A site that mixes exposed hydrophobic side chains with acids, hydroxyls and open backbone poses a double problem: a binder must cover the greasy surface while replacing the water it strips from the polar groups. Here such a site, made of helix, strand and loop, lay on a bacterial Smr domain-containing protein, and the binder was a 121-residue nanobody.

Target sequence: MKSLDLHGISHESAKVLVVTFIDSNLDKLPIEIITGNSNYMKKIVLDIVNKYDLKASPKNYYNLGCLVINN

Starting nanobody: QVQLVESGGGLVQAGGSLRLSCAASGFTDNSYSVHWYRQAPGKEREWVAAIVWSNGYTHYADSVKGRFTISRDNAKNTVYLQMNSLKPEDTAVYYCNVITILYNGRPENYWGQGTQVTVSS

Predicted structure:
């Protein structure tokens, strides 16, 4: 499963990187995006995922800092 | 080897226009984004605008929105920053930055050498 790690990435750059990652991997779902504990970073990712008509869910119950993106 | 070459900087009067170019070579696929940063003397580097290469999605800093336009030319592997209604506070060295996403998911940055833009009043 391909991943994008957003640790250390500014919010403005993250918006661009998330679009790059999703658009380049639409035929290779599921993919994951590592946001860490930032609610604002998660909002950036979720807003973009919604624009692509995709779904996001936490990777596991103890780590809410990683989102899995699927159809 | 990845290379980025900026051009198009210069001296212009306030209210004028310039077009910056960033020619990119050595990239093996189209899964990257191109960013412009700028840095004035004694200040921290500031993000300006970006474009996703594959689909042309753009994003701008609030300070330049409506005045600057980022675009691409696929045939020339070149990104442009059209800067209109220039102000003295736009004076800076402008850097082209390409960000790729490595197979392990880490972003990797490539930087050009920069091009000087000077806006006189």
């Amino acid at each position: 499963m391909k991943s994008l790690d957003l640790h250390g990435i500014s919010h403005e750059s993250a918006k661009v990187l998330v679009v790059t990652f999703i658009d380049s991997n639409l035929d290779k779902l599921p993919i994951e995006i590592i946001t860490g504990n930032s609610n604002y970073m998660k909002k950036i990712v979720l807003d973009i995922v919604n624009k692509y008509d995709l779904k996001a869910s936490p990777k596991n119950y103890y780590n809410l800092g990683c989102l899995v993106i699927n159809n | 080897q990845v290379q980025l070459v900026e051009s198009g900087g210069g001296l212009v009067q306030a209210g004028g226009s310039l077009r910056l170019s960033c020619a990119a070579s050595g990239f093996t696929d189209n899964s990257y984004s191109v960013h412009w940063y700028r840095q004035a003397p004694g200040k921290e580097r500031e993000w300006v605008a970006a474009i996703v290469w594959s689909n042309g999605y753009t994003h701008y800093a609030d300070s330049v929105k409506g005045r600057f336009t980022i675009s691409r030319d696929n045939a020339k592997n070149t990104v442009y920053l059209q800067m209109n209604s220039l102000k003295p506070e736009d004076t800076a060295v402008y850097y082209c930055n390409v960000i790729t996403i490595l197979y392990n998911g880490r972003p990797e940055n490539y930087w050009g050498q920069g091009t000087q833009v000077t806006v006189s009043s």

Nothing was measured; all structures and binding effects were computed predictions. Residues are numbered sequentially along each chain, not by an antibody scheme. Every mutation was made in the nanobody, and each mutant was compared with the parent sequence, the best design up to that point.

The first mutation, V52→Q, replaced a CDR2 valine that rested on V16, V19 and T20 of the target helix. The predicted binding verdict was strongly unfavorable. The mutant could not be placed on the target with confidence, perhaps because a longer, polar amide suited this largely hydrophobic patch poorly.

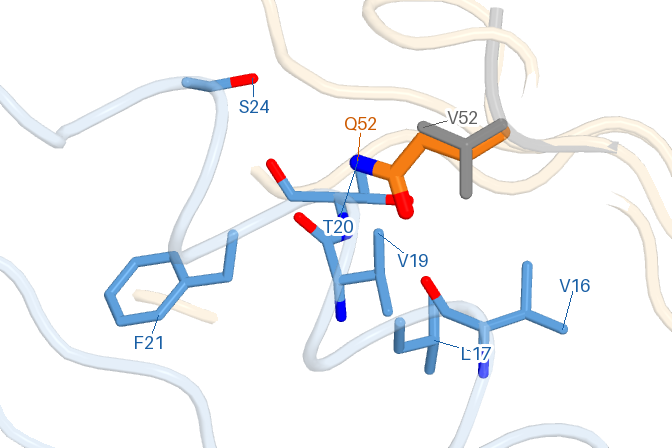
V52→Q laid onto the parent pose near target V16, V19 and T20, with the old side chain gray, the new one orange and target residues blue. Only one of the repeated predictions is pictured each time, with dashes for its possible hydrogen bonds; a bond that most other predictions lack is treated as absent in the text.

In CDR3, G105→L replaced a glycine whose backbone hydrogen-bonded to that of target D5. Predicted affinity worsened. The leucine only grazed D5, and the nanobody shifted, losing hydrogen bonds to target D23 and S24. Glycine's flexibility may have made the backbone pairing easier in this pose.

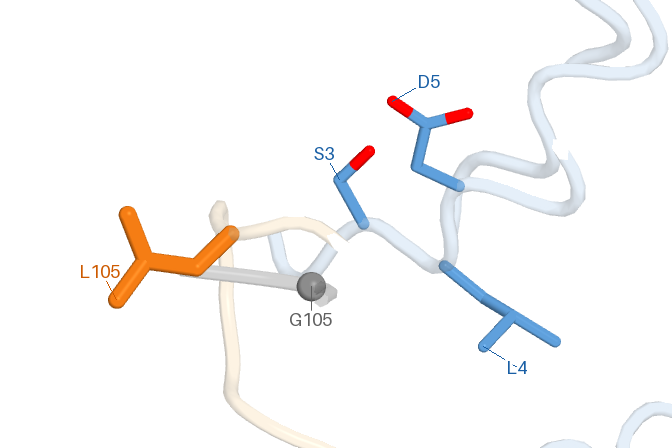
G105→L beside target S3, L4 and D5.

N55→Y changed a CDR2 asparagine that lay against target D23 and hydrogen-bonded to it. Engineered into the parent sequence, it greatly loosened modelled binding. The tyrosine lay on target D23 and S24 without that bond, and nanobody S31 lost its bond to S24. Covering a carboxylate while removing its partner was probably costly.

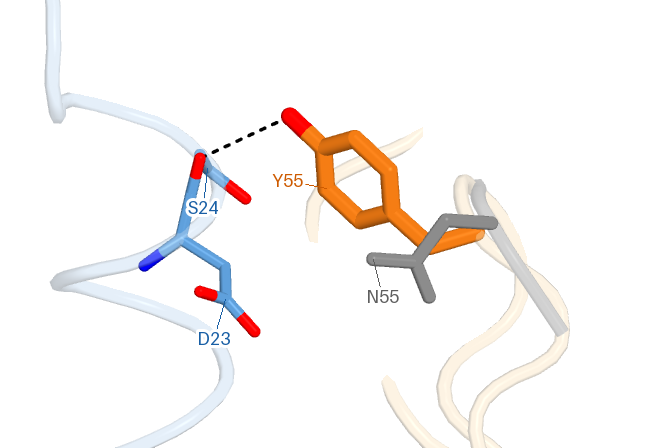
N55→Y near target D23 and S24, with the old binder laid onto the new pose.

One mutant combined N30→D and S31→N in CDR1 with N109→Q in CDR3. Of the old residues, only S31 had a steady contact, its hydrogen bond to target S24. The combination seemed to enhance predicted affinity and became the parent sequence.

Neither new CDR1 residue held a contact, but Q109 hydrogen-bonded to the backbone of target G8 and leaned on I9. The pose shifted: nanobody H35 and Y37 gained bonds to target S13 and S10, respectively, while CDR2 gave up contacts with target V19, T20 and D23. Glutamine's extra reach was a plausible cause, though no mutation was tested alone.

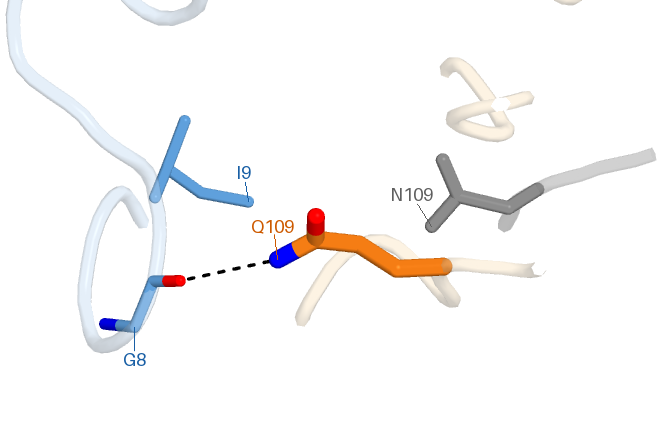
N109→Q beside target G8 and I9.

Y103→R, G105→N and R106→L were made together in CDR3. Y103 had brushed target K2, S3 and F21, and G105 target S3 and D5, while R106 lay against target D5 and H7 and formed a salt bridge with D5. The computed verdict on binding was strongly unfavorable. R103 and N105 found no steady partner, L106 touched D5 without a charge to offer, and nanobody N104 lost a bond to the target S3 backbone. These polar losses may have mattered, but blame could not be apportioned.

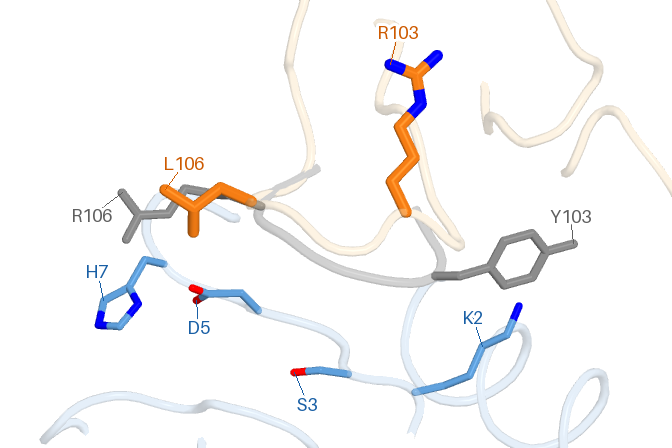
R106→L and Y103→R near target K2, S3, D5 and H7.

P107→L replaced a CDR3 proline seated on target D5 and I9. Modelled affinity declined. The leucine touched target I9 and L17, and the pose shifted, recovering CDR2 contacts but losing the bonds from H35 to target S13 and from Y37 to target S10. Proline's rigid ring had probably helped set the loop's shape.

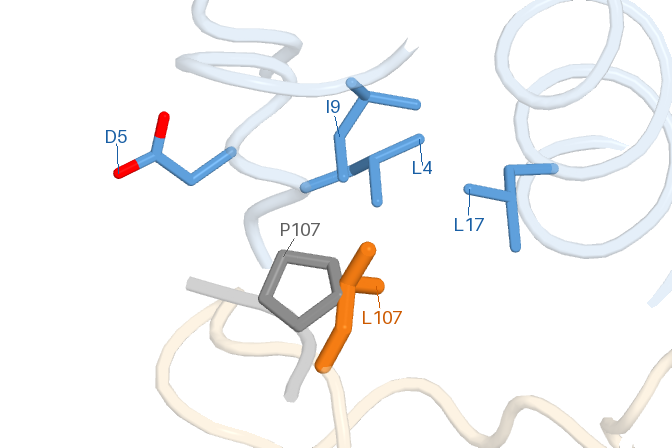
P107→L among target L4, D5, I9 and L17.

In CDR1, S33→V altered a serine at the fringe of target V16 and L17. This mutation sharply loosened predicted binding. Valine settled onto both, but nanobody H35 lost its contact with V16, and Y37 its bond to target S13. The branched side chain may have crowded its neighbors, so that a sensible local contact cost more elsewhere.

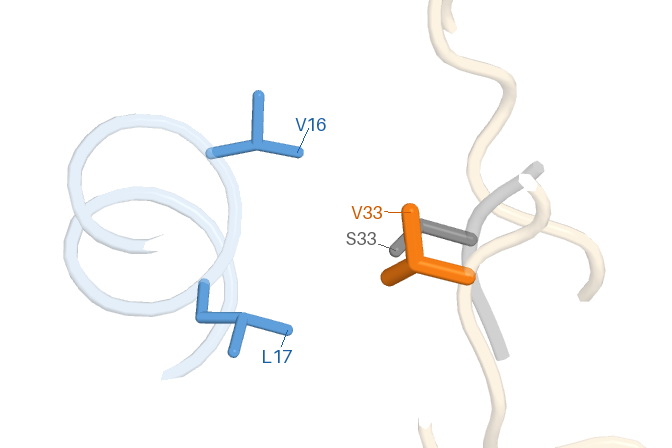
S33→V beside target V16 and L17.

N97→R changed a residue at the base of CDR3 that lightly touched target S13. It appeared to diminish predicted affinity severely. No reliable pose emerged, possibly because a long, charged side chain could not be accommodated so close to the helix.

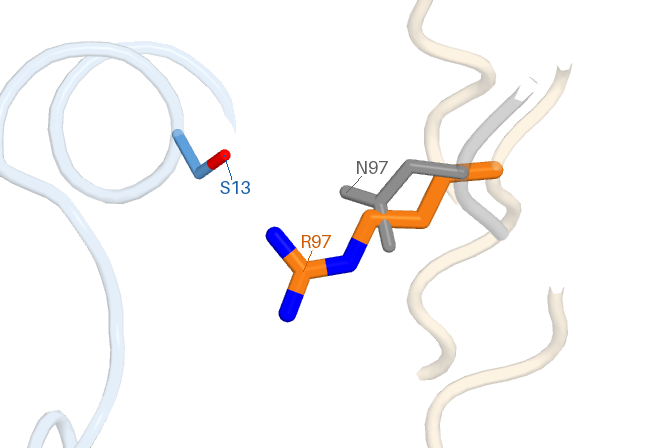
N97→R near target S13.

P107→V returned to the proline over target D5 and I9. The predicted verdict was heavily unfavorable. Valine reached target I9 and L17, as leucine had, while nanobody R106 lost its salt bridge to D5 and H35 its bond to target S13. Hydrophobic bulk apparently could not replace proline's backbone constraint.

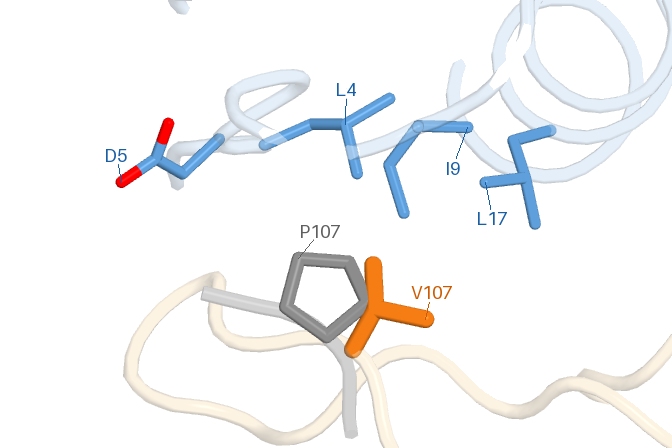
P107→V among target L4, D5, I9 and L17.

I99→F, I101→S and R106→K changed two CDR3 isoleucines resting on target L17 and the arginine paired with target D5. Computed affinity worsened greatly. F99 contacted target S13 and L17, S101 merely skimmed target T20, and K106 touched D5 without a salt bridge. Lost hydrophobic cover and lost charge pairing were both possible causes.

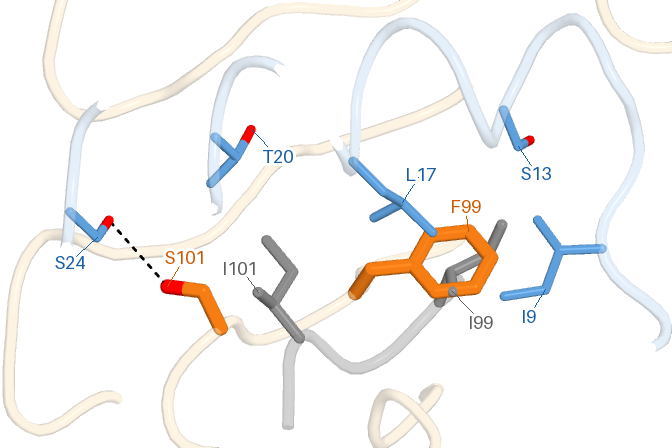
I99→F and I101→S near target I9, S13, L17 and T20.

G105→Y replaced the glycine that, in this parent sequence, only brushed target S3 and D5. The mutation roughly preserved modelled binding and was not carried forward. The tyrosine scarcely met D5. Unlike the earlier leucine, it had no steady backbone bond to disrupt, which may explain the tolerance.

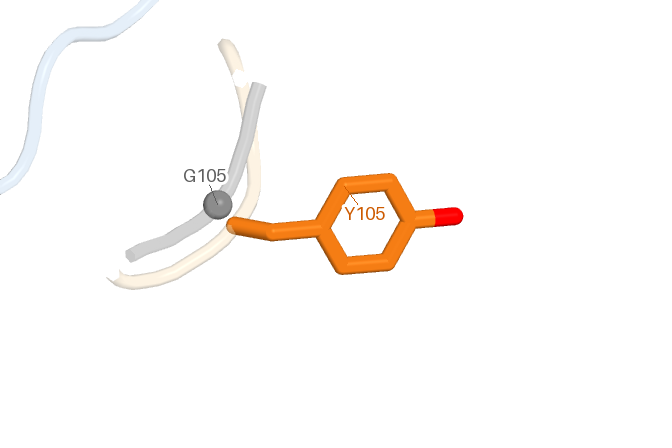
G105→Y, with no target residue close enough to be drawn.

P107→R put a charged side chain in place of the proline on target D5 and I9. It seemed to reduce predicted affinity drastically. Arginine hydrogen-bonded to the backbone of target D5 and H7 and still touched I9, but the pose shifted and neighboring R106 lost its salt bridge. Three different replacements now pointed to a structural role for proline.

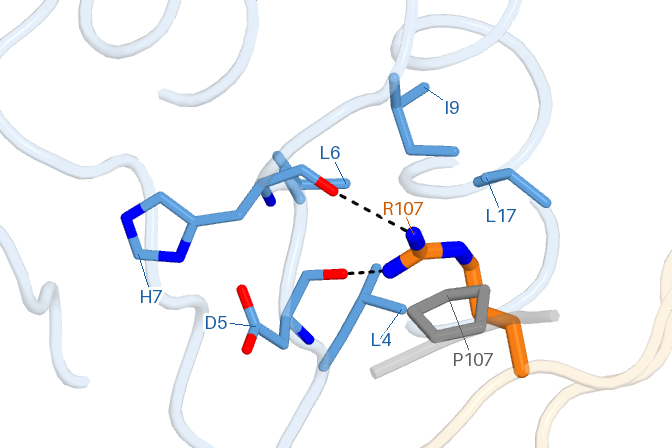
P107→R near target D5, H7, I9 and L17.

I99→W enlarged a CDR3 residue lying on target L17. The modelled binding verdict was unfavorable. Tryptophan spanned target I9, S13 and L17, yet the nanobody moved, and its H35 and Y37 lost bonds to target S13 and S10. The large ring probably displaced these polar partners.

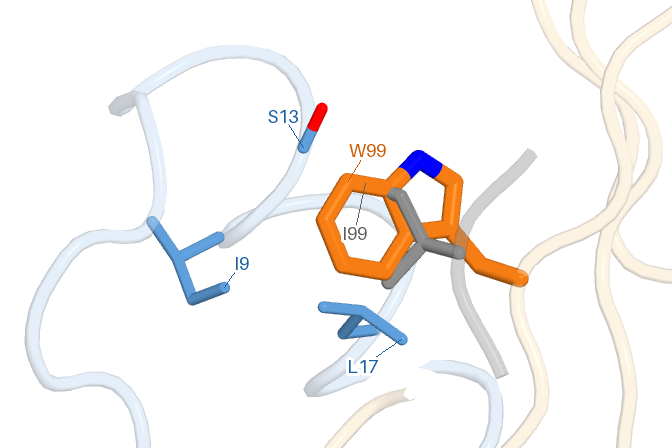
I99→W among target I9, S13 and L17.

In CDR2, Y57→K replaced a tyrosine in marginal contact with target D23. Predicted affinity improved, and the mutant became the parent sequence. Lysine formed a salt bridge with D23, likely helping because its flexible chain brought a complementary charge without disturbing other contacts.

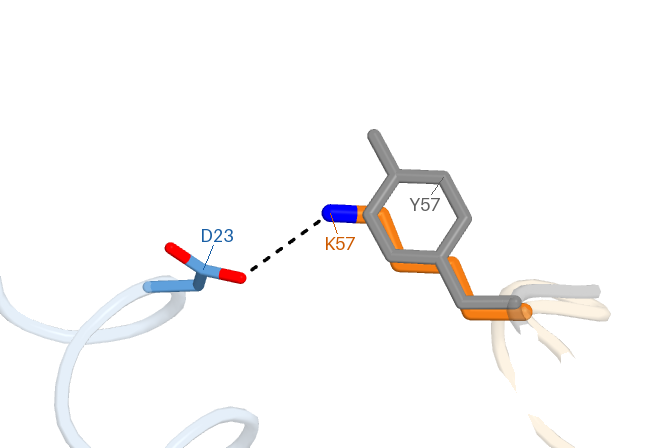
Y57→K beside target D23.

A50→I in CDR2 was combined with I99→S and N104→S in CDR3. A50 had sat on target V16 and I99 on target L17, while N104 hydrogen-bonded to the target S3 backbone. Built into the parent sequence, the trio greatly loosened computed binding. No dependable pose was found, so crowding at position 50 and lost hydrophobic contact at 99 remained conjectures.

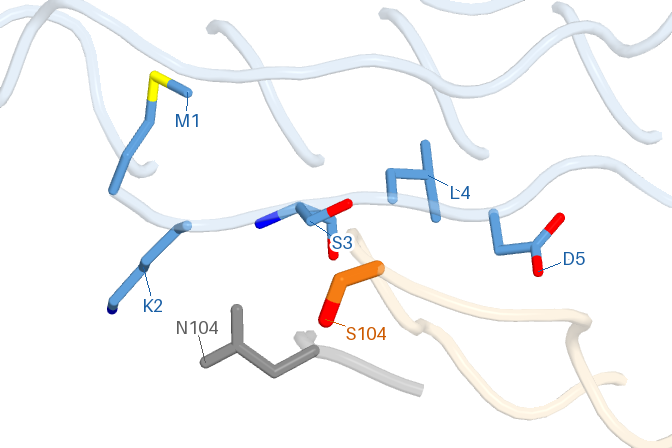
N104→S laid onto the parent pose, near target K2, S3, L4 and D5.

N104→D changed only that asparagine, whose bonds to target S3 included a backbone pairing. It seemed to enhance predicted affinity and was kept in the parent sequence. The aspartate hardly touched S3, and nanobody Y103 left target F21. However, G105 regained its backbone bond with target D5, I99 reached target I9, and I101 reached target L4. Releasing one attachment may have let CDR3 settle better along the strand.

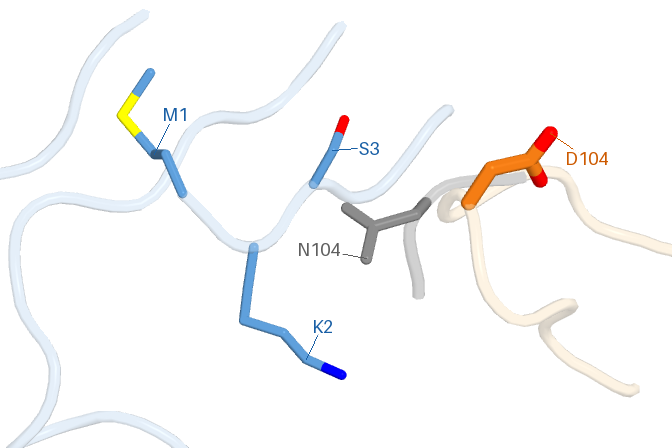
N104→D near target M1, K2 and S3.

R106→H replaced the arginine, which by now only grazed target D5. The predicted verdict on binding was unfavorable. Histidine lay against D5 and hydrogen-bonded to it, so the contacts did not explain the result. Arginine's full positive charge may have helped at a distance.

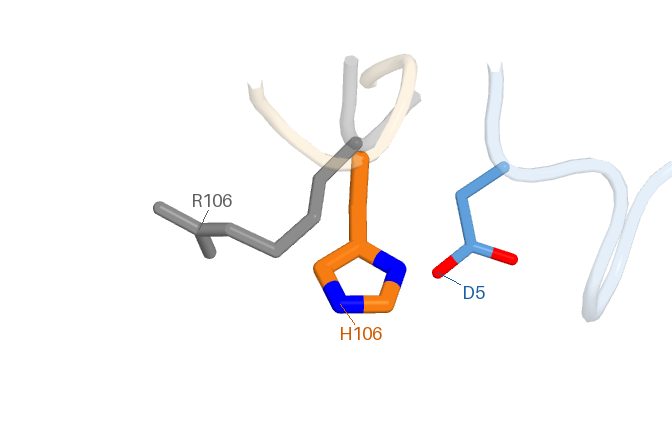
R106→H beside target D5.

H35→N, H59→Y and N97→S altered one residue in each CDR. H35 had hydrogen-bonded to target S13, both histidines lay on target V16, and N97 skimmed S13. Modelled affinity fell steeply. N35 barely reached V16, S97 had no steady partner, and Y59 met target V19 and bonded to target D23 and Y52. The shifted pose lacked the bonds from Y37 to target S10 and from Q109 to target G8, suggesting that the mutations jointly drew the nanobody away from that loop.

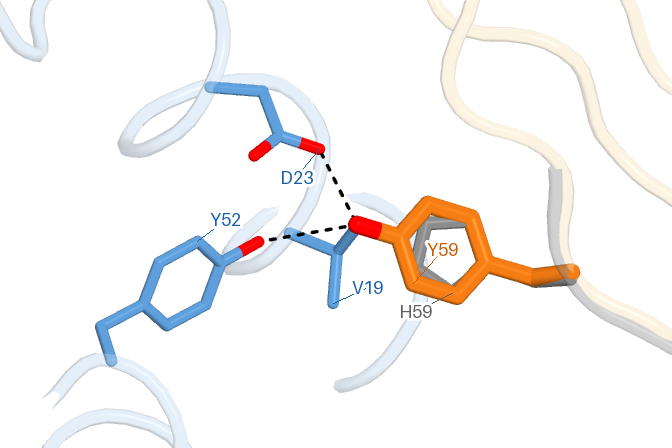
H59→Y near target V19, D23 and Y52, with the old binder laid onto the new pose.

R106→V put a small hydrophobic residue in place of the arginine at the edge of target D5. The mutation loosened predicted binding. Valine rested on D5, but the contacts that nanobody I99, I101 and G105 had gained with N104→D disappeared. As with histidine, lost charge may have contributed, and valine's branching may also have altered the loop.

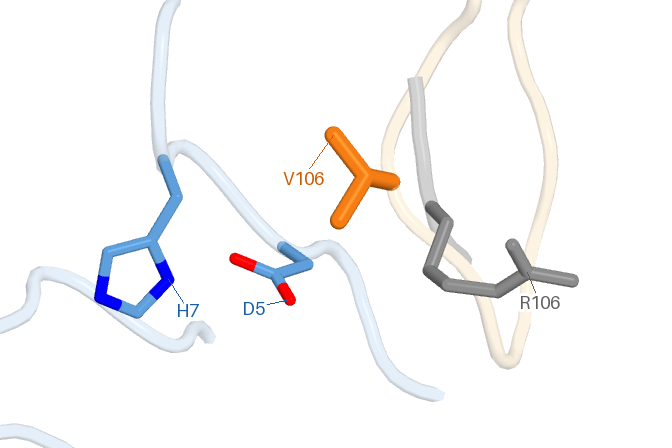
R106→V near target D5 and H7.

The best design carried N30→D, S31→N, Y57→K, N104→D and N109→Q, and was predicted to bind far better than the starting nanobody, with a confidently modelled interface.

Final sequence: QVQLVESGGGLVQAGGSLRLSCAASGFTDDNYSVHWYRQAPGKEREWVAAIVWSNGKTHYADSVKGRFTISRDNAKNTVYLQMNSLKPEDTAVYYCNVITILYDGRPEQYWGQGTQVTVSS

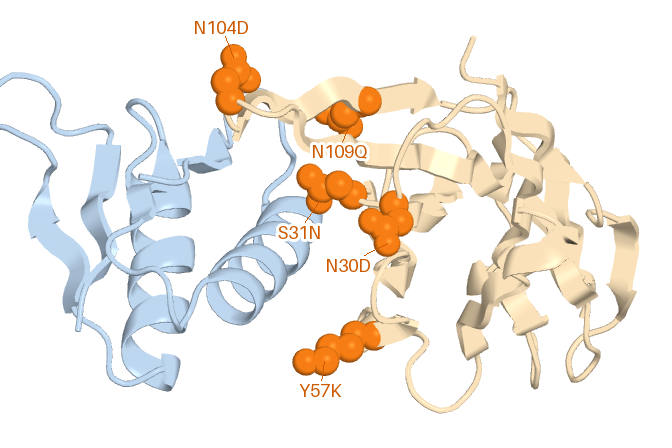
The whole final complex, with the target pale blue, the binder pale orange and side chains that differ from the start as orange spheres.

The predictions favored a binder that covered target L4, I9 and L17 with medium-sized aliphatic side chains at 99 and 101, and kept proline at 107. Around this patch they favored polar partners: H35 and framework Y37 for target S13 and S10, Q109 for the target G8 backbone, and lysine at 57 for target D23. Nanobody A50 and H59 covered target V16, and W47 lay on target E12. Along the strand, the preferred combination was aspartate at 104, glycine at 105 pairing with the target D5 backbone, and arginine at 106.

The predictions argued against added bulk at 33, 55, 97 and 99, glutamine at 52, and every replacement tried at 106 and 107. Above all, they disfavored new local contacts that came at the expense of the hydrogen bonds to target S10 and S13.